Side-chain replacements in a minibinder for a phage gp6-like head-tail connector protein

The target is a phage gp6-like head-tail connector protein, with the sequence: MAYTEETVLGIVKARLNRLAFDTSLDDYLGKRIEAADAELARIGIKLIAGNVDDEVLLADYVVWRYQNRDKNTGMPEWLRRARRERWLKERVQNDT

The starting design, a 69-residue minibinder, is: SMENTPFGKLLKQLIMKLMEKHGVPKSIQEKVLKEVMKFGEENLDKPLNEVFQKMIDLVKSLKKKYLGQ

Co-folded model of the target and the binder:
Amino acid sequence: MAYTEETVLGIVKARLNRLAFDTSLDDYLGKRIEAADAELARIGIKLIAGNVDDEVLLADYVVWRYQNRDKNTGMPEWLRRARRERWLKERVQNDT
Amino acid sequence: SMENTPFGKLLKQLIMKLMEKHGVPKSIQEKVLKEVMKFGEENLDKPLNEVFQKMIDLVKSLKKKYLGQ
């Protein structure tokens, strides 16, 4: 797997002010995490499971998507920069 | 000026690899790097795959320009 689901879900829930024992959204958020990982893979970012920066990026992406699920709002500048920087790292390491 | 930021350093590394891949001679690498860095910095708000392809094309074009090809 490209991420540790329990870790990423925990970060997402913390960002959404959800207590750890509140499992009412776990299945839904798990599917959103899977979808976000696939989206990042399609644009050329293959996340590394257990890498803190990658798992935080994935969680931040999911939180943004969730908080804007009923809106047509653009990606926050800080998240767009983080994704771009990670994309560049992938290109440097794997493409020439 | 972003050249000393983490983003700028990564961008420089990428352009250096592109110049090596496309056979840009060391004698013109500084000039090519400067122009491609400027392009990258000016296009931070655009889709990354689109920018990347244009960056490759720019490296090839500048090679031809500075070598008289």

All structures and outcomes here are computed predictions, with no experimental confirmation.

Q: Is predicted binding better or worse with the binder replacements N49M and F52I?

A: Worse. Both sit in helix 3, where a polar amide becomes methionine and an aromatic ring becomes a branched aliphatic group. Neither this mutant nor the starting design has a reliable placement on the target, so contacts cannot explain the drop. The starting design remains the current lead.

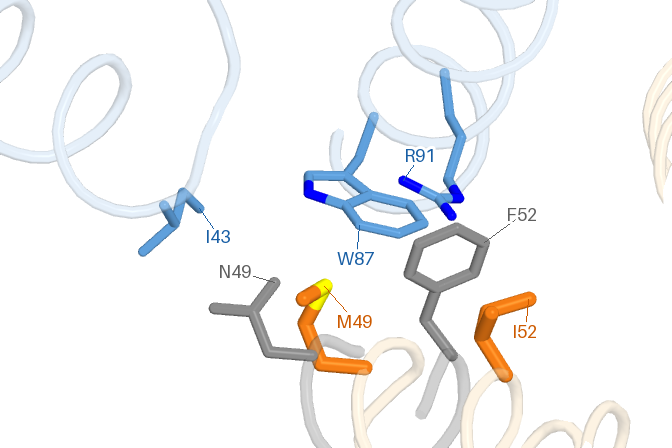
Binder replacements F52I and N49M near target I43, W87 and R91, with old side chains gray, new ones orange and target residues blue. In every panel, a dashed line is a polar contact in that particular model; a bond that most other predictions lack is treated as absent in the text.

Q: Are P6K and N49Y likely to hurt the interaction with the target?

A: No, the predicted interaction stays about the same. Lysine replaces a rigid proline in helix 1, and helix 3 gains an aromatic ring. The binder still has no well-defined position, and the pair is not kept.

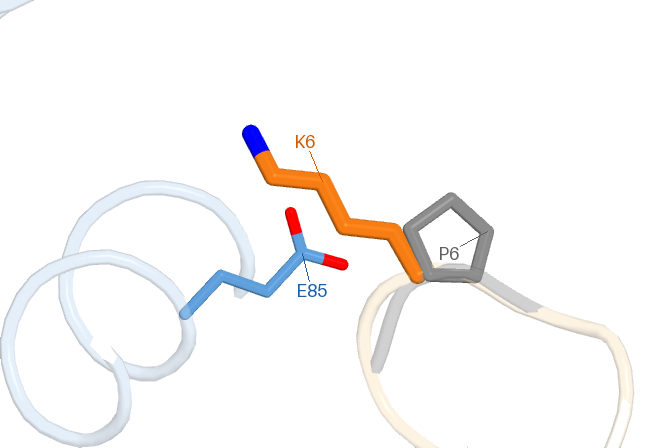
Binder replacement P6K with target E85.

Q: Which better describes the K17L, D45W mutant: a stronger predicted binder than the current lead, or a weaker one?

A: A weaker one. A positive charge in helix 1 and a negative charge in the loop before helix 3 both give way to hydrophobic groups. Docking is uncertain before and after, leaving the cause open. The current lead stands.

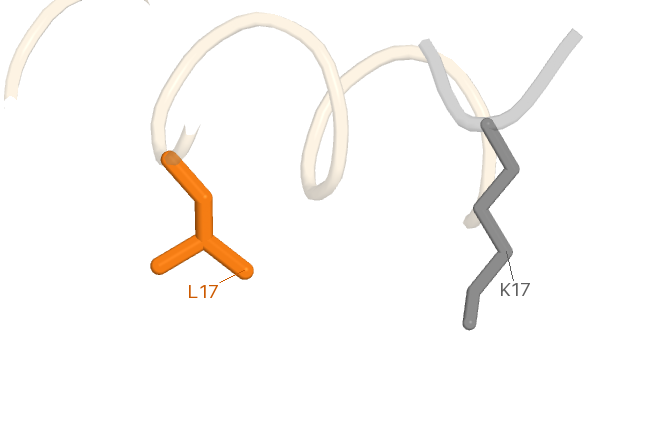
Binder replacement K17L, with the old binder laid onto the new pose and no target residue close enough to draw.

Q: Evaluate L48I with N49Q: is the mutant predicted to be a better, worse or equivalent binder?

A: Roughly equivalent. These conservative replacements do yield a defined pose: binder I48, in the loop, rests against target R84 and W87, while binder Q49 hydrogen-bonds to the backbone of target I43. The contacts bring no clear predicted gain, so neither replacement is carried forward.

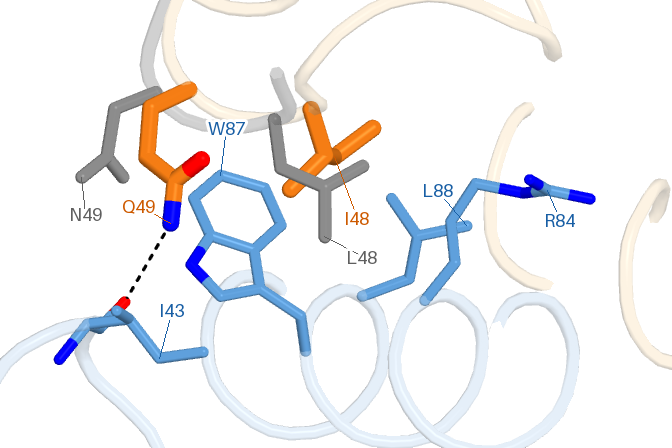
Binder replacements L48I and N49Q with target I43, R84, W87 and L88.

Q: Does the L10K, K21Y mutant hold on to the target more tightly?

A: Seemingly not; its predicted grip loosens. Helix 1 trades a hydrophobic side chain for a charge at one position, and a charge for a ring at another. With no trustworthy pose to inspect, the loss cannot be traced to either. Both are dropped.

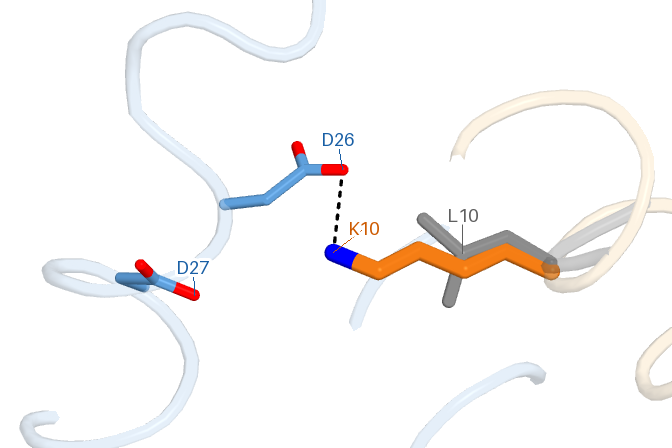
Binder replacement L10K with target D26 and D27, the old binder laid onto the new pose.

Q: Is modelled binding better or worse with F7Y and L18Y?

A: Worse. Both replacements put tyrosine in helix 1, adding a hydroxyl at position 7 and a larger, more polar group at 18. Placement on the target stays unresolved and offers no explanation. The current lead is unchanged.

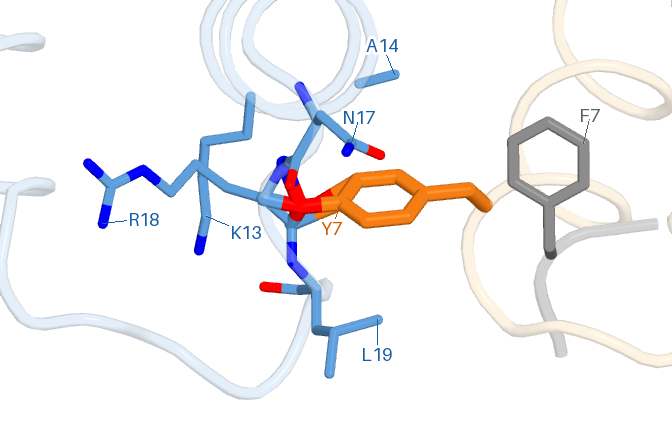
Binder replacement F7Y with target K13, A14, N17, R18 and L19, the old binder laid onto the new pose.

Q: Would you expect Q13V and K17R to hurt the interaction?

A: Yes, they are predicted to hurt it. Valine is shorter than glutamine and less at home in a helix, while arginine keeps lysine's charge in a broader group. Neither helix 1 residue has dependable contacts to interpret, and the mutant is set aside.

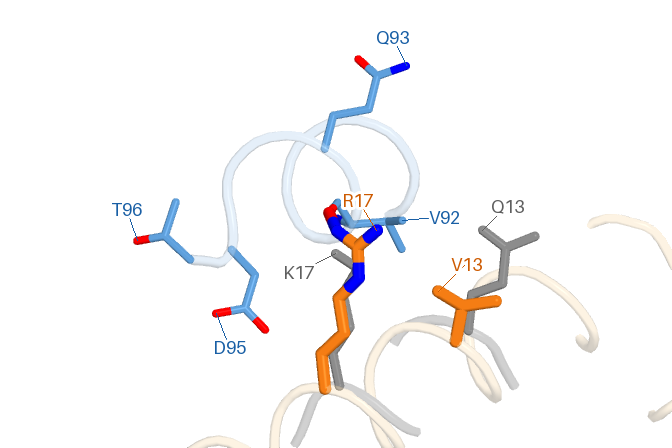
Binder replacements K17R and Q13V with target V92, Q93, D95 and T96.

Q: Is the L18I, F52K mutant a stronger or a weaker predicted binder than the current lead?

A: A stronger one, and it settles into a defined pose. Binder K52, in helix 3, lies along target W87 and R91 and forms a salt bridge with target D95. Lysine plausibly suits this spot because its hydrocarbon stem can pack while its tip reaches the acid, even with the like charge of R91 nearby.

Binder I18, in helix 1, makes no consistent target contact, but it could act through the fold, so the credit cannot be divided. This mutant becomes the current lead.

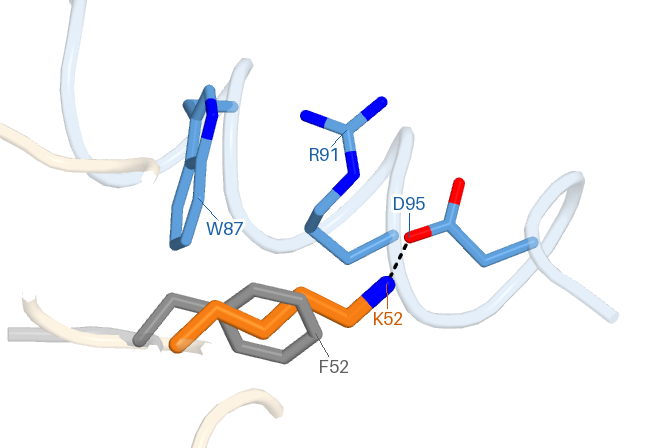
Binder replacement F52K with target W87, R91 and D95.

Q: Evaluate L14M: a better, worse or equivalent binder in the prediction?

A: A far worse binder. In the current lead, L14 of helix 1 packs against target R91. With methionine, the complex no longer has a reliable arrangement. Both side chains are hydrophobic, which suggests that leucine's compact, branched shape matters here. L14 stays.

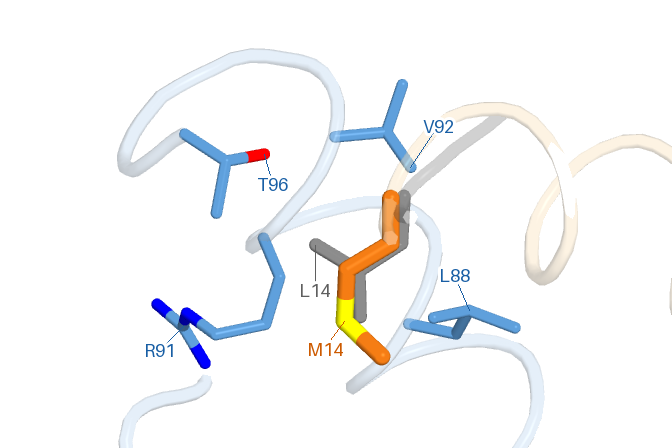
Binder replacement L14M with target L88, R91, V92 and T96.

Q: Does the F7K, L44F mutant grip the target more tightly?

A: Seemingly not; its modelled grip loosens greatly. Binder F7, in helix 1, lies against target E85 and L88. Binder L44, in the loop, packs against target R84 and hydrogen-bonds to it through the backbone. The mutant loses this defined pose. Charge in place of the helix 1 ring, extra bulk in the loop, or both may be responsible. Neither is kept.

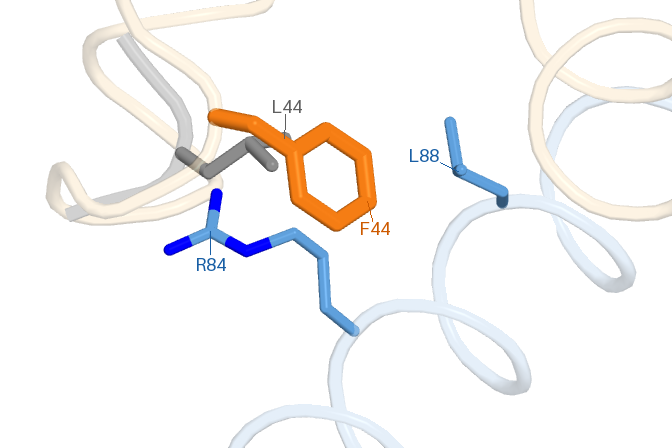
Binder replacement L44F with target R84 and L88.

Q: Is computed binding better or worse with L48S?

A: Far better. Binder L48, in the loop, presses on target R84 and W87, whereas the small serine only grazes target I43 and W87. Nearby contacts rearrange: binder D45 gains salt bridges with target R80 and R84, and binder L44 now packs against W87, giving up its packing and backbone hydrogen bond with R84. Binder F7 also loses contact with target E85.

Removing bulk probably lets the loop seat its acid beside the arginines. That reading fits the earlier lack of gain with the equally bulky I48, though it came paired with another replacement. The L48S mutant becomes the current lead.

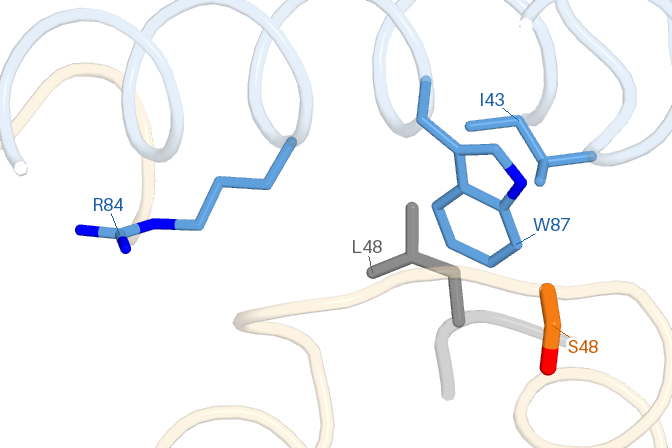
Binder replacement L48S with target I43, R84 and W87.

Q: Is K21L likely to hurt the interaction with the target?

A: Yes, it is predicted to hurt it badly. Binder K21, in helix 1, lies against T96 at the end of the target chain and hydrogen-bonds to its backbone. Leucine's side chain cannot donate that bond, and the pose becomes uncertain. A long polar residue seems useful here, in keeping with the earlier decline of the mutant containing K21Y. K21 is retained.

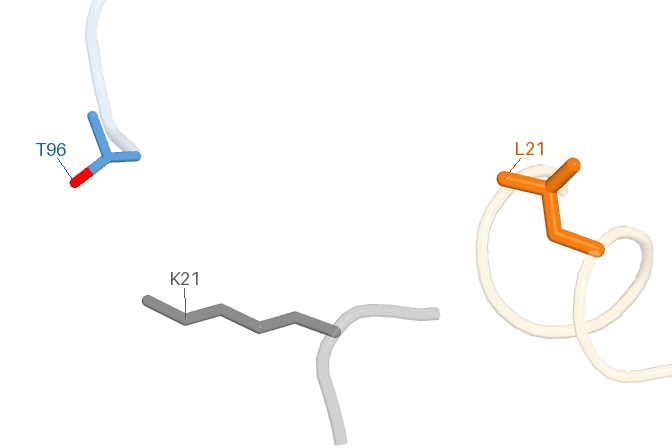
Binder replacement K21L with target T96, the mutant laid onto the earlier design's pose.

Q: Which describes the L10I, K52I mutant: a stronger predicted binder than the current lead, or a weaker one?

A: A much weaker one. Binder I10, in helix 1, keeps leucine's packing partners, target E85, L88 and K89. Binder I52 still touches target W87 but loses lysine's packing on R91 and its salt bridge with D95. Binder K17 also loses its hydrogen bond to the D95 backbone, and binder Q13 leaves target V92.

New contacts do not compensate: binder L14 meets target V92, binder P47 meets target I43, and binder D45 forms a backbone hydrogen bond with target R80. Losing the links to D95 is a plausible cause, although I10 may contribute. The current lead stands.

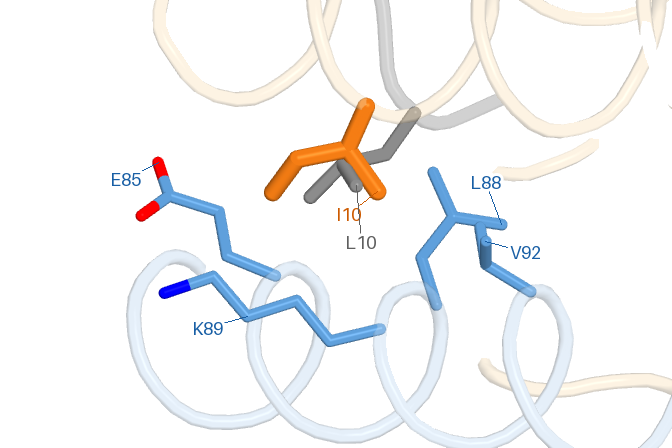
Binder replacement L10I with target E85, L88, K89 and V92.

Q: Evaluate Q13Y with L44R: is binding expected to be better, worse or equivalent?

A: Far worse. In the current lead, Q13 of helix 1 rests on target V92 and L44 of the loop on target W87. The mutant has no dependable pose. Tyrosine may crowd its site, and arginine brings positive charge near an arginine-rich target helix, but the effects cannot be separated. Both are discarded.

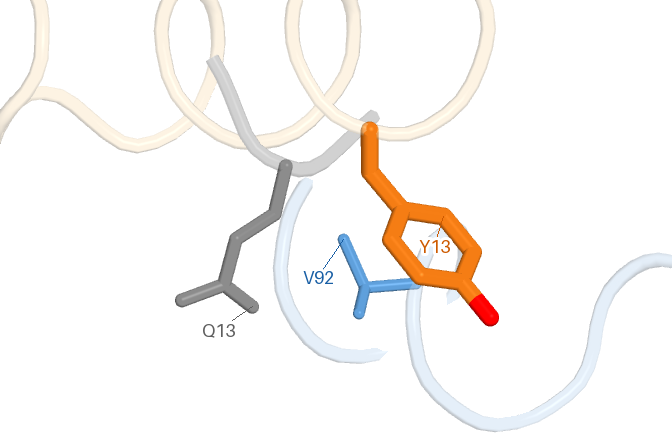
Binder replacement Q13Y with target V92, the mutant laid onto the earlier design's pose.

Q: Does the K46R mutant hold the target more tightly?

A: Seemingly not; its predicted grip stays similar. Lysine and arginine at this loop position both just brush target R83. With the charge preserved and so little contact, there is probably little to gain or lose. K46 stays.

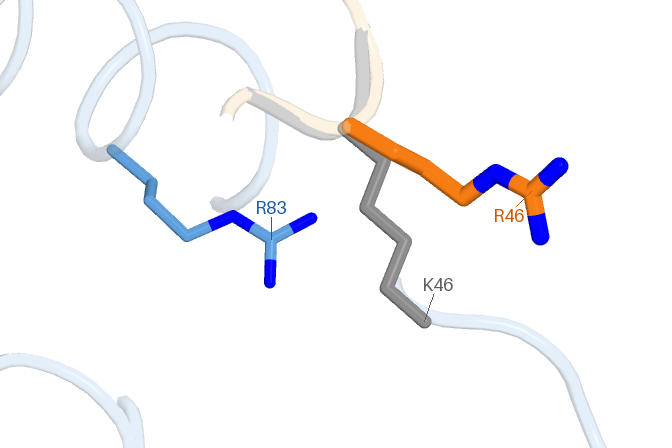
Binder replacement K46R with target R83.

Q: Is predicted binding better or worse with L44Y?

A: Far worse. Binder L44 packs against target W87, but tyrosine lies against target R84 instead. This replacement isolates the loop position and suggests that a larger side chain cannot reproduce leucine's fit. The paired mutants containing L44F and L44R agree with that reading. The current lead keeps L44.

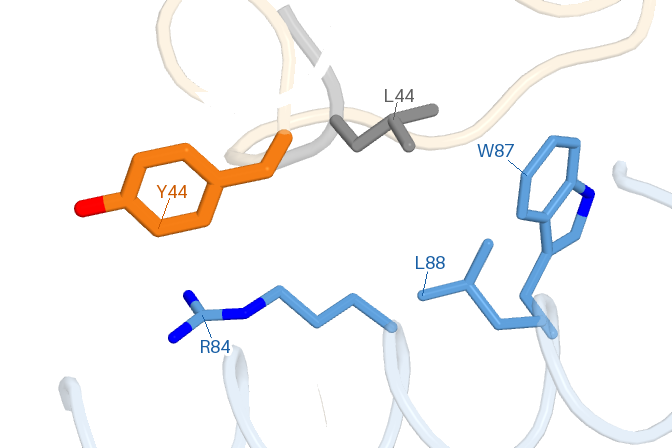
Binder replacement L44Y with target R84, W87 and L88.

Q: Are E20K and N49L likely to hurt the interaction?

A: No, they are predicted to help. Binder N49, in helix 3, only skims target R42 and I43, whereas leucine packs against target I43 and G44, a small nonpolar patch that plausibly suits it. Position 20, in helix 1, reverses its charge and has no lasting target contact either way.

The new packing is the visible difference, but L49 is never tried alone, and methionine, tyrosine and glutamine there brought no gain in earlier pairs. Both replacements are kept in the new current lead.

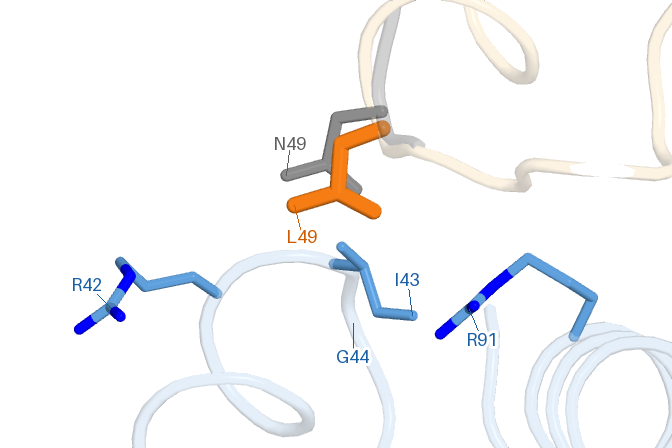
Binder replacement N49L with target R42, I43, G44 and R91.

The best design overall carries L18I, E20K, L48S, N49L and F52K. It has a confidently modelled interface and is predicted to bind far better than the starting design.

Its sequence is: SMENTPFGKLLKQLIMKIMKKHGVPKSIQEKVLKEVMKFGEENLDKPSLEVKQKMIDLVKSLKKKYLGQ

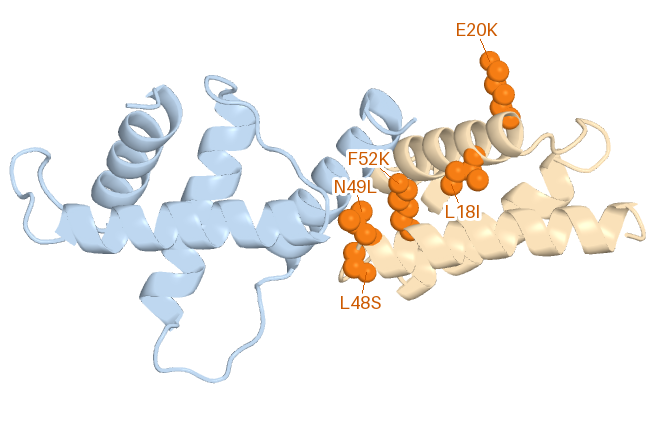
The whole final complex, with the target pale blue, the binder pale orange and side chains that differ from the start shown as orange spheres.

The predictions favor a binder that covers the target helix running from R80 to N94. In binder helix 1, this calls for hydrophobic F7, L10 and L11 around target L88, with L14 against target R91 and Q13 against target V92. Long hydrogen-bond donors suit the far end, where binder K17 reaches the backbone of target R91, V92 and D95, and binder K21 that of target T96.

In the binder's loop, the predictions favor leucine at 44 against target W87, an acid at 45 for target R80 and R84, P47 against target R83, R84 and W87, and a small residue at 48. In helix 3, they favor leucine at 49 beside target I43 and G44, and lysine at 52 to lie along target W87 and R91 and pair with D95, though support for both comes from paired replacements.

The clearest things to avoid, by prediction, are methionine at binder position 14, leucine at 21, tyrosine or probably other large side chains at 44, and a return to leucine at 48. Mutants that swap the lysine at 17 or 52 for a hydrophobic residue also fare worse, with the cause less certain.